The target is an HTH domain-containing protein from Cyanobium usitatum.

Target sequence: MDFRKLCSALRLLETQGGDARIADAQIIALLMERGPQTYEQLCSHLALSNSAVSRTVQRLSAINRKGKPGFGLVAVERDPREGRRYLALLSQRGRVFLDGIEAS

Starting nanobody (VHH), numbered sequentially: QVQLQESGGGLVQPGGSLRLSCAASGDISSFNLLGWYRQSPGKQRELVATISKRDATYHVYSVKGRFTISRENAKNAWYLQMNSLKPEDTGVYYCHALSVSLGSSWGQGTQVTVSS

Predicted starting complex, target first:
């Protein structure tokens, strides 16, 4: 885990309000470092269950599990090469905010 | 520290245009992010558009193609050009500036009303 990316992820979450969790920052930092990741890759890198990764990605997306707004920092797309699996990636909103934060 | 003041709000008919301006009391070139948020009656304040220190821009889907954020560091100001206005754009619009060292600064808000 790149320390600078983790710090940037924490700063980003701080700007968004609400209750951020450790896994939120870890997933954002990993996506900054490695780009789009499957849920299996996130589970492997973070030693988390598939359900824990899925819940965290939903918190970070535009609409959470309860149908209410989430952070809107991560998007989920079907993998075009293997349509049964999903890729998590930074949303456009997340990328622009991180661009500003890292420009200091 | 830095004080922000919005101007340019008002009443406009559907399909019309407005340009919001945010004037800052000090240098804006060091802020990591500049933005516009809005609050409609009964709803939470929501992001409309943001521009990074490096001119990367983001507009929420509901305004993409109609609204454009821009900035002029030399004038300590940034703007929201709002075209093709719809009744659902009605709300109080706030300018926002973020420094990772100093935190958020907010304007007091300007009313935008889109009504026939």
């Amino acid at each position: 885990m790149d320390f600078r990316k983790l710090c940037s992820a924490l700063r980003l979450l701080e700007t968004q309000g609400g209750d951020a969790r450790i896994a939120d920052a870890q997933i954002i930092a990993l996506l900054m470092e490695r780009g789009p990741q499957t849920y299996e890759q996130l589970c492997s890198h973070l030693a988390l269950s598939n359900s824990a990764v899925s819940r965290t990605v939903q918190r970070l997306s535009a609409i959470n599990r309860k149908g209410k707004p989430g952070f809107g920092l991560v998007a989920v797309e079907r993998d075009p090469r293997e349509g049964r699996r999903y890729l998590a990636l930074l949303s456009q909103r997340g990328r622009v905010f991180l661009d500003g934060i890292e420009a200091s | 520290q830095v004080q922000l003041q919005e101007s340019g709000g008002g009443l406009v008919q559907p399909g019309g245009s407005l340009r919001l301006s945010c004037a800052a009391s000090g240098d804006i070139s060091s802020f990591n992010l500049l933005g516009w948020y809005r609050q409609s009656p009964g709803k939470q304040r929501e992001l409309v558009a943001t521009i990074s220190k490096r001119d990367a821009t983001y507009h929420v889907y509901s305004v993409k193609g109609r609204f454009t954020i821009s900035r002029e560091n030399a004038k300590n100001a940034w703007y929201l050009q709002m075209n093709s206005l719809k009744p659902e754009d009605t709300g109080v619009y706030y300018c926002h500036a973020l420094s990772v060292s100093l935190g958020s600064s907010w304007g007091q808000g300007t009313q935008v009303t889109v009504s026939s």

All structures and binding effects described here are computed predictions, and none has been measured.

The first design makes the change L98→Y in the binder's CDR3, where leucine packs against target T15. It ranks better than the start and becomes the best design so far. Tyrosine keeps the T15 contact and adds a hydrogen bond to target E14, although binder V100 loses touch with target I101. The gain probably comes from a longer side chain whose hydroxyl can reach the glutamate.

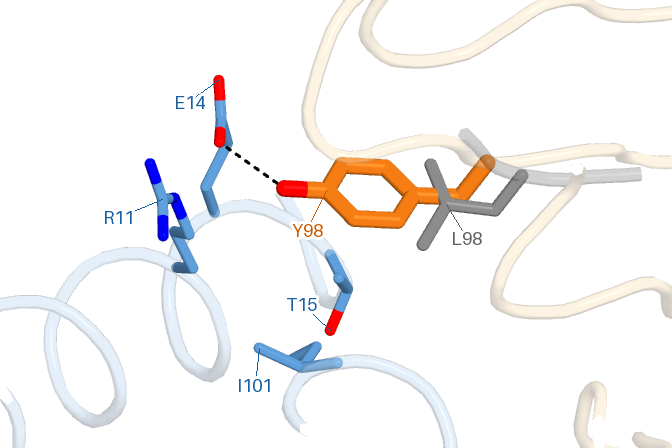
L98→Y near target R11, E14, T15 and I101, with the old side chain in gray, the new one in orange and target residues in blue. Here and below, any dashes link polar atoms that lie close in one sampled model; the text goes by what most predictions agree on, which may be fewer bonds.

S101→R changes a CDR3 serine that has no steady contact with the target. The change is predicted to be neutral and is not kept. Arginine finds no lasting partner either, which likely explains the indifference.

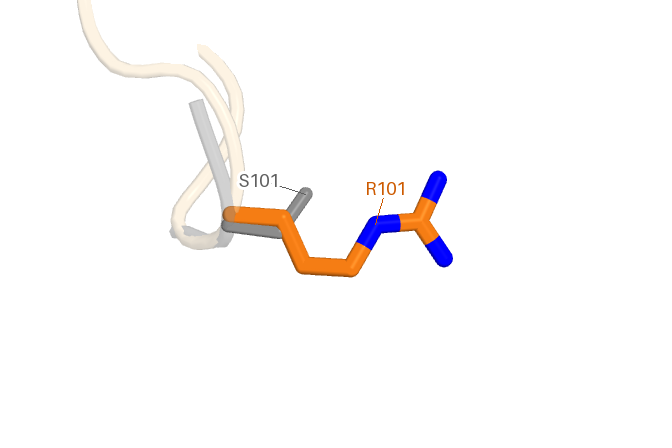
S101→R, with no target residue close enough to be drawn.

In CDR1, N32→H replaces an asparagine that lies against target G100 and hydrogen-bonds to its backbone. Predicted binding is far weaker. Histidine touches target G100, I101 and S104, and binder L33 now reaches target T15, but the hydrogen bond is gone. The added packing apparently cannot replace a well-placed amide.

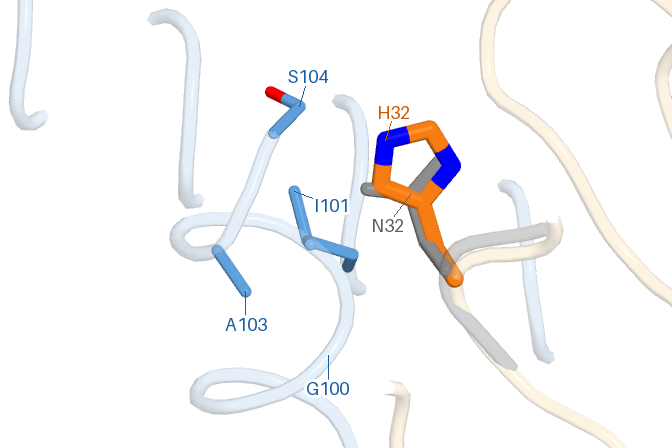
N32→H beside target G100, I101, A103 and S104.

R54→Y + A56→M + Y98→V alters CDR2 and CDR3 together. Binder R54 forms a salt bridge with target D99 and touches A103, binder A56 rests on target V96 and D99, and binder Y98 engages target E14 and T15. The design ranks far worse, with no reliable binding pose. Valine cannot make the bond to E14, and methionine may be too large for its site, but no single change can be blamed.

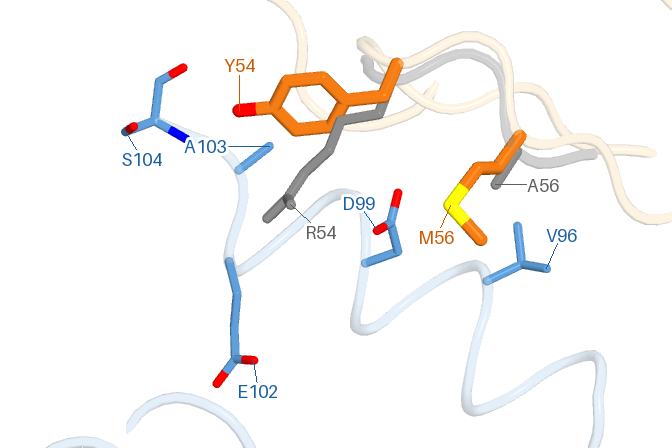
R54→Y + A56→M laid onto the earlier design's pose, near target V96, D99 and A103.

L33→Y acts on the CDR1 leucine that packs against target F97 and G100. This is predicted to diminish binding sharply, and the complex can no longer be modelled with confidence. Glycine lets a binder come close to the target helix, so there may be too little room for a tyrosine ring.

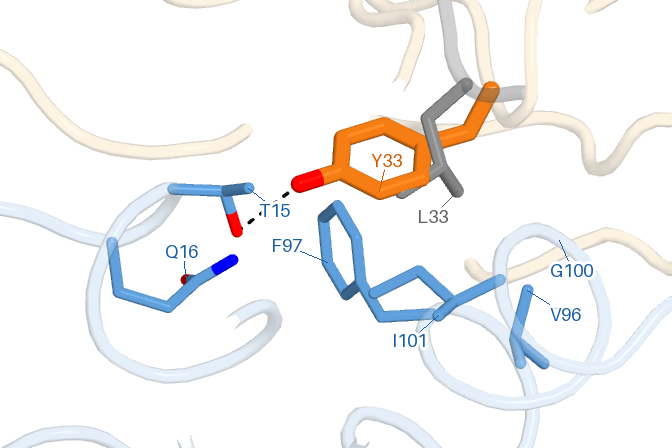
L33→Y among target T15, F97, G100 and I101.

The next design carries V100→E, at a CDR3 valine that rests against target R11. The change is predicted to be strongly deleterious. Glutamate still packs there and even forms a salt bridge with R11, so the contacts alone do not explain the loss. One possibility is that the ion pair fails to repay the cost of drawing a charge out of water.

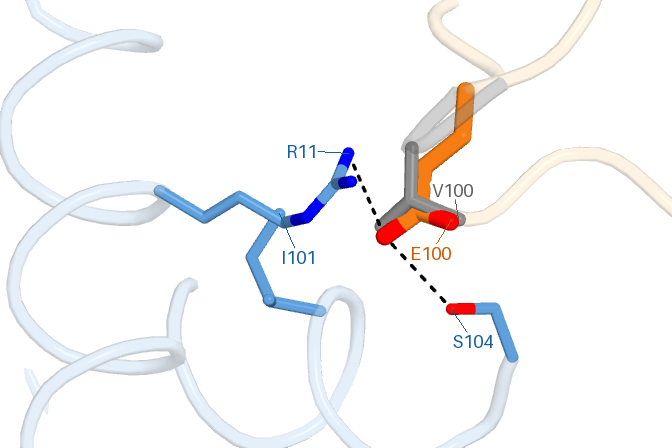
V100→E near target R11, I101 and S104.

L33→F + S52→T + V100→Y involves all three CDRs. Binder L33 contacts target F97 and G100, binder S52 hydrogen-bonds to target D99, and binder V100 touches target R11. Predicted binding is much weaker, and no trustworthy pose emerges. Every replacement adds bulk, so crowding is plausible. The result echoes L33→Y, though the individual effects cannot be separated.

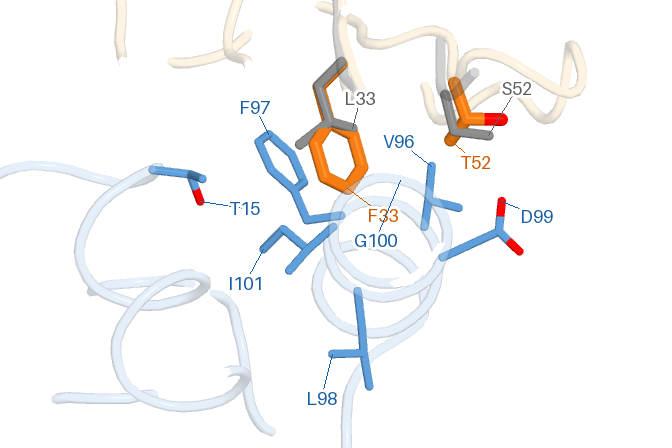
L33→F + S52→T laid onto the earlier design's pose, near target F97, D99 and G100.

K53→R swaps the CDR2 lysine that lies against target A103. The design ranks worse. Arginine keeps the positive charge but only grazes target G100, A103 and S104, suggesting that its broad, flat tip settles less well here than the slimmer lysine.

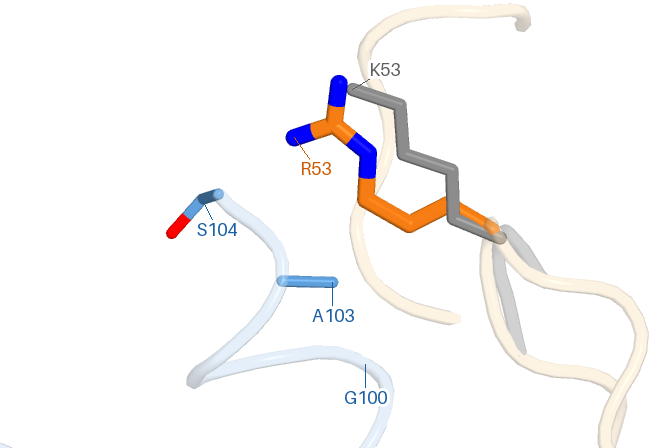
K53→R beside target G100, A103 and S104.

R54→H changes the CDR2 arginine that pairs with target D99 and packs against D99 and A103. It is predicted to diminish binding greatly, leaving the pose uncertain. Histidine is mostly uncharged, and its rigid ring may be unable to offer the aspartate a suitably aligned hydrogen bond in place of the salt bridge.

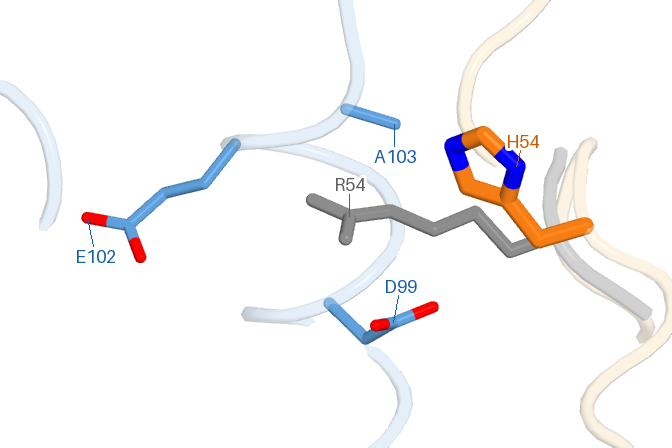
R54→H laid onto the earlier design's pose, near target D99, E102 and A103.

Y58→I replaces a CDR2 tyrosine that spans target Q92, R93 and V96. This design ranks far worse and yields no dependable pose. A short, branched side chain probably covers this stretch of helix less well than a flat ring.

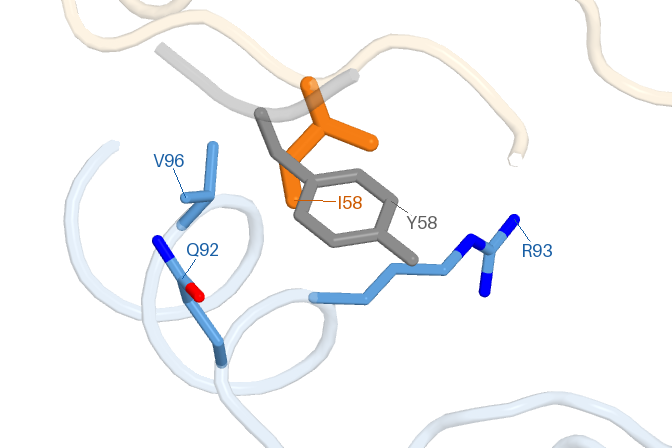
Y58→I near target Q92, R93 and V96.

N32→S returns to the CDR1 asparagine bonded to the backbone of target G100. Predicted binding is far weaker, with no convincing placement of the binder. Serine can donate a hydrogen bond but may be too short to make this one. Taken with the histidine result, this suggests that the site needs asparagine's particular reach and geometry.

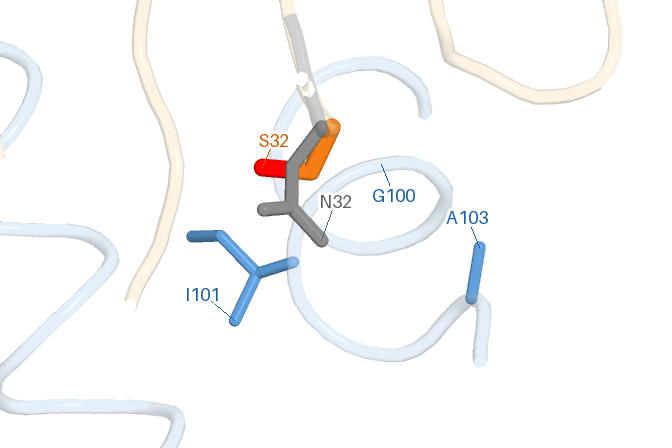
N32→S laid onto the earlier design's pose, near target G100, I101 and A103.

S30→K + R54→N + S101→R combines changes in all three CDRs. Neither binder serine has a steady target contact, while binder R54 has its salt bridge to target D99 and touches A103. The combination is predicted to boost binding and becomes the best design so far, with Y98 retained. Binder N54 packs against D99 and hydrogen-bonds to it, and binder V100 regains target I101. Binder K30 and R101 make no lasting contact.

The salt bridge is therefore dispensable in this setting, and a compact amide may meet D99 in a way that histidine cannot. Still, N54 cannot be given the credit alone. S101→R is neutral by itself, but the added charges could act indirectly in combination.

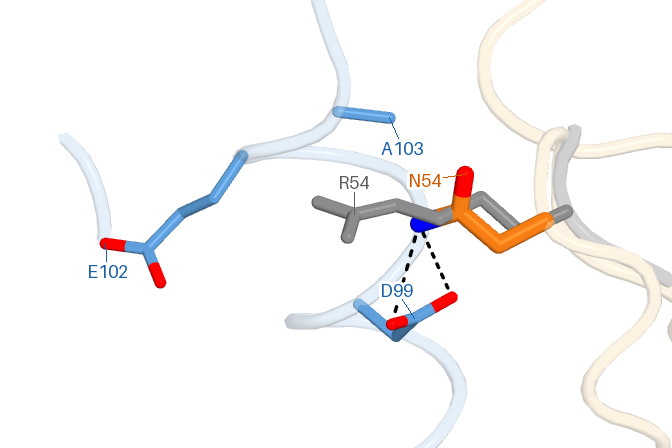
R54→N beside target D99, E102 and A103.

T50→V changes a CDR2 threonine that packs against target F97. The change is predicted to be beneficial, and this is now the best design so far. Valine makes the same contact with nearly the same shape, exchanging a hydroxyl for a methyl group. A fully nonpolar surface likely suits the phenyl ring better.

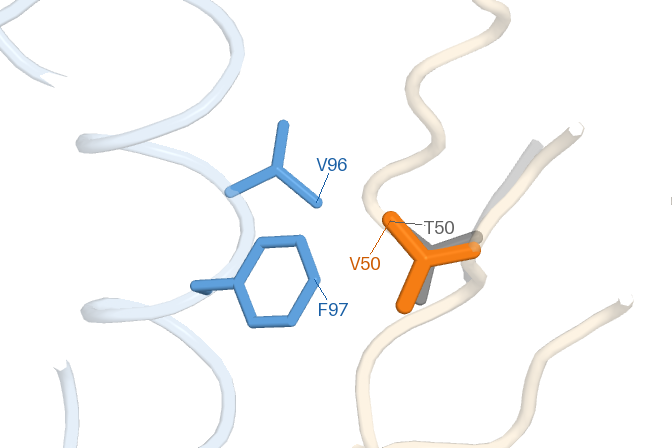
T50→V next to target V96 and F97.

Y58→D puts an acid in place of the CDR2 tyrosine covering target Q92, R93 and V96. Predicted binding is weaker. Aspartate touches the same residues, and the backbone of binder T57 gains a hydrogen bond to Q92, but no salt bridge forms with R93. The ring's broad surface seems to be worth more than a nearby opposite charge.

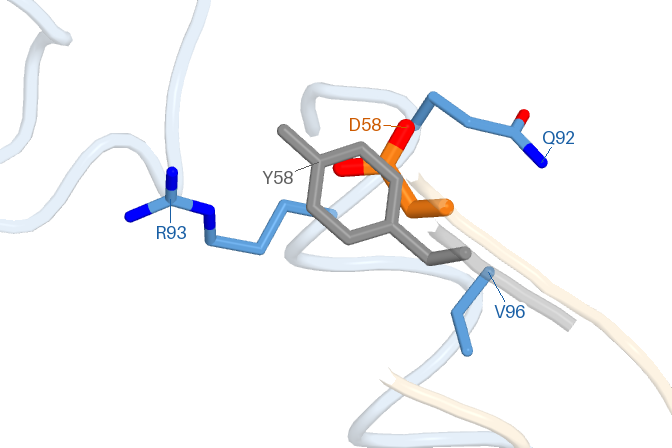
Y58→D near target Q92, R93 and V96.

L33→T alters the CDR1 leucine, which now contacts target F97, G100 and I101. The design ranks worse. Threonine keeps only F97, and binder V100 loses target I101. New contacts appear elsewhere, with binder N32 against target I101, binder V50 against target V96 and binder Y98 against target E14, but they do not compensate. Threonine probably underfills a site that aromatic rings overfill.

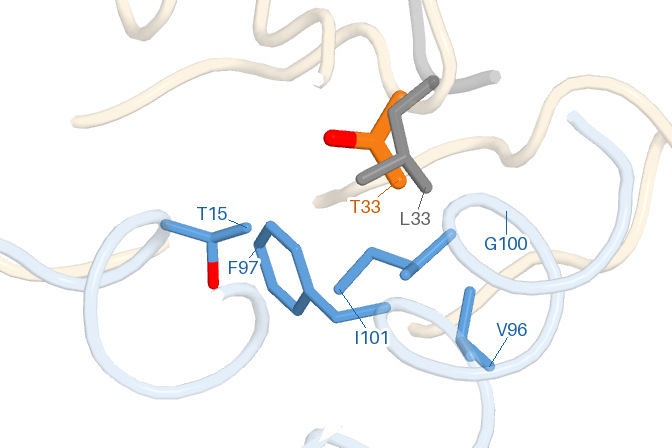
L33→T among target V96, F97, G100 and I101.

Y58→I is tried again, this time on the design carrying N54 and V50, where the tyrosine still lies across target Q92, R93 and V96. It is predicted to be deleterious. Here a pose is obtained, and isoleucine touches the same residues as tyrosine. Since both isoleucine and aspartate fall short, the size and flatness of the ring likely matter more than simply making contact.

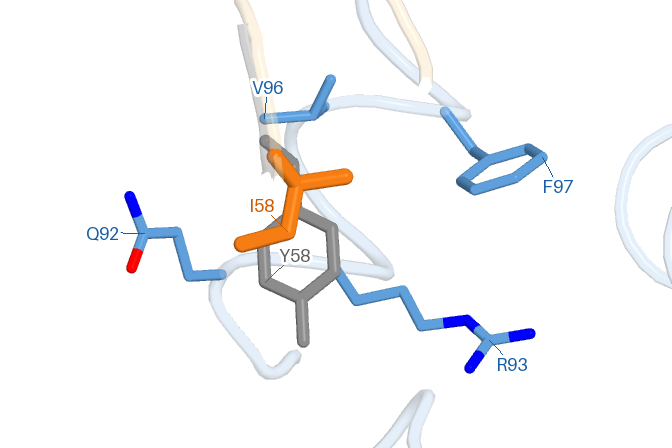
Y58→I near target Q92, R93, V96 and F97.

The best design overall carries S30→K + T50→V + R54→N + L98→Y + S101→R. It ranks far better than the start, and its interface is modelled with confidence.

Final sequence: QVQLQESGGGLVQPGGSLRLSCAASGDISKFNLLGWYRQSPGKQRELVAVISKNDATYHVYSVKGRFTISRENAKNAWYLQMNSLKPEDTGVYYCHAYSVRLGSSWGQGTQVTVSS

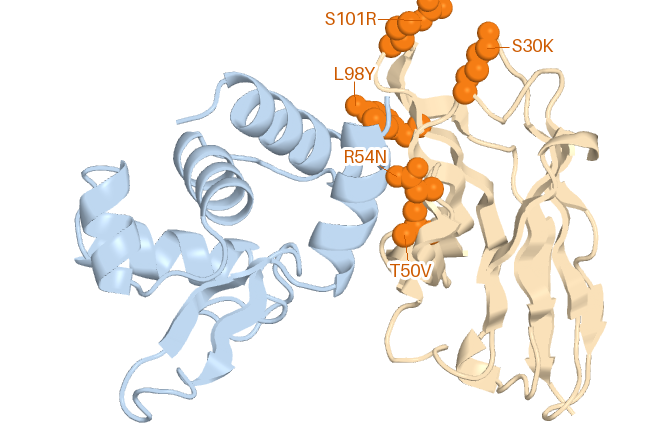
The final complex, with the target in pale blue, the binder in pale orange and side chains that differ from the start as orange spheres.

For this target, the predictions favor a snug nonpolar center around its F97, G100 and I101. The binder supplies it with leucine at 33 and valine at 50, supported by framework L47 against target R93 and F97. Along the same helix, tyrosine is preferred at binder 58 to cover target Q92, R93 and V96, and lysine at binder 53 to rest on target A103. Binder A56 also touches V96, though it is never varied alone.

The favored polar contacts come from uncharged side chains: binder N32 to the backbone of target G100, binder S52 and N54 to target D99, and binder Y98 to target E14 while packing on T15. Binder 100 is best left as valine, which in the final model packs against target R11 and I101 and hydrogen-bonds to R11 through its own backbone. Binder 30 and 101 accept positive charges without steadily touching the target.

The predictions argue against tyrosine or threonine at binder 33, histidine or serine at 32, arginine at 53, histidine at 54 and smaller side chains at 58. They also discourage acids at binder 58 and 100, even though target arginines lie beside both.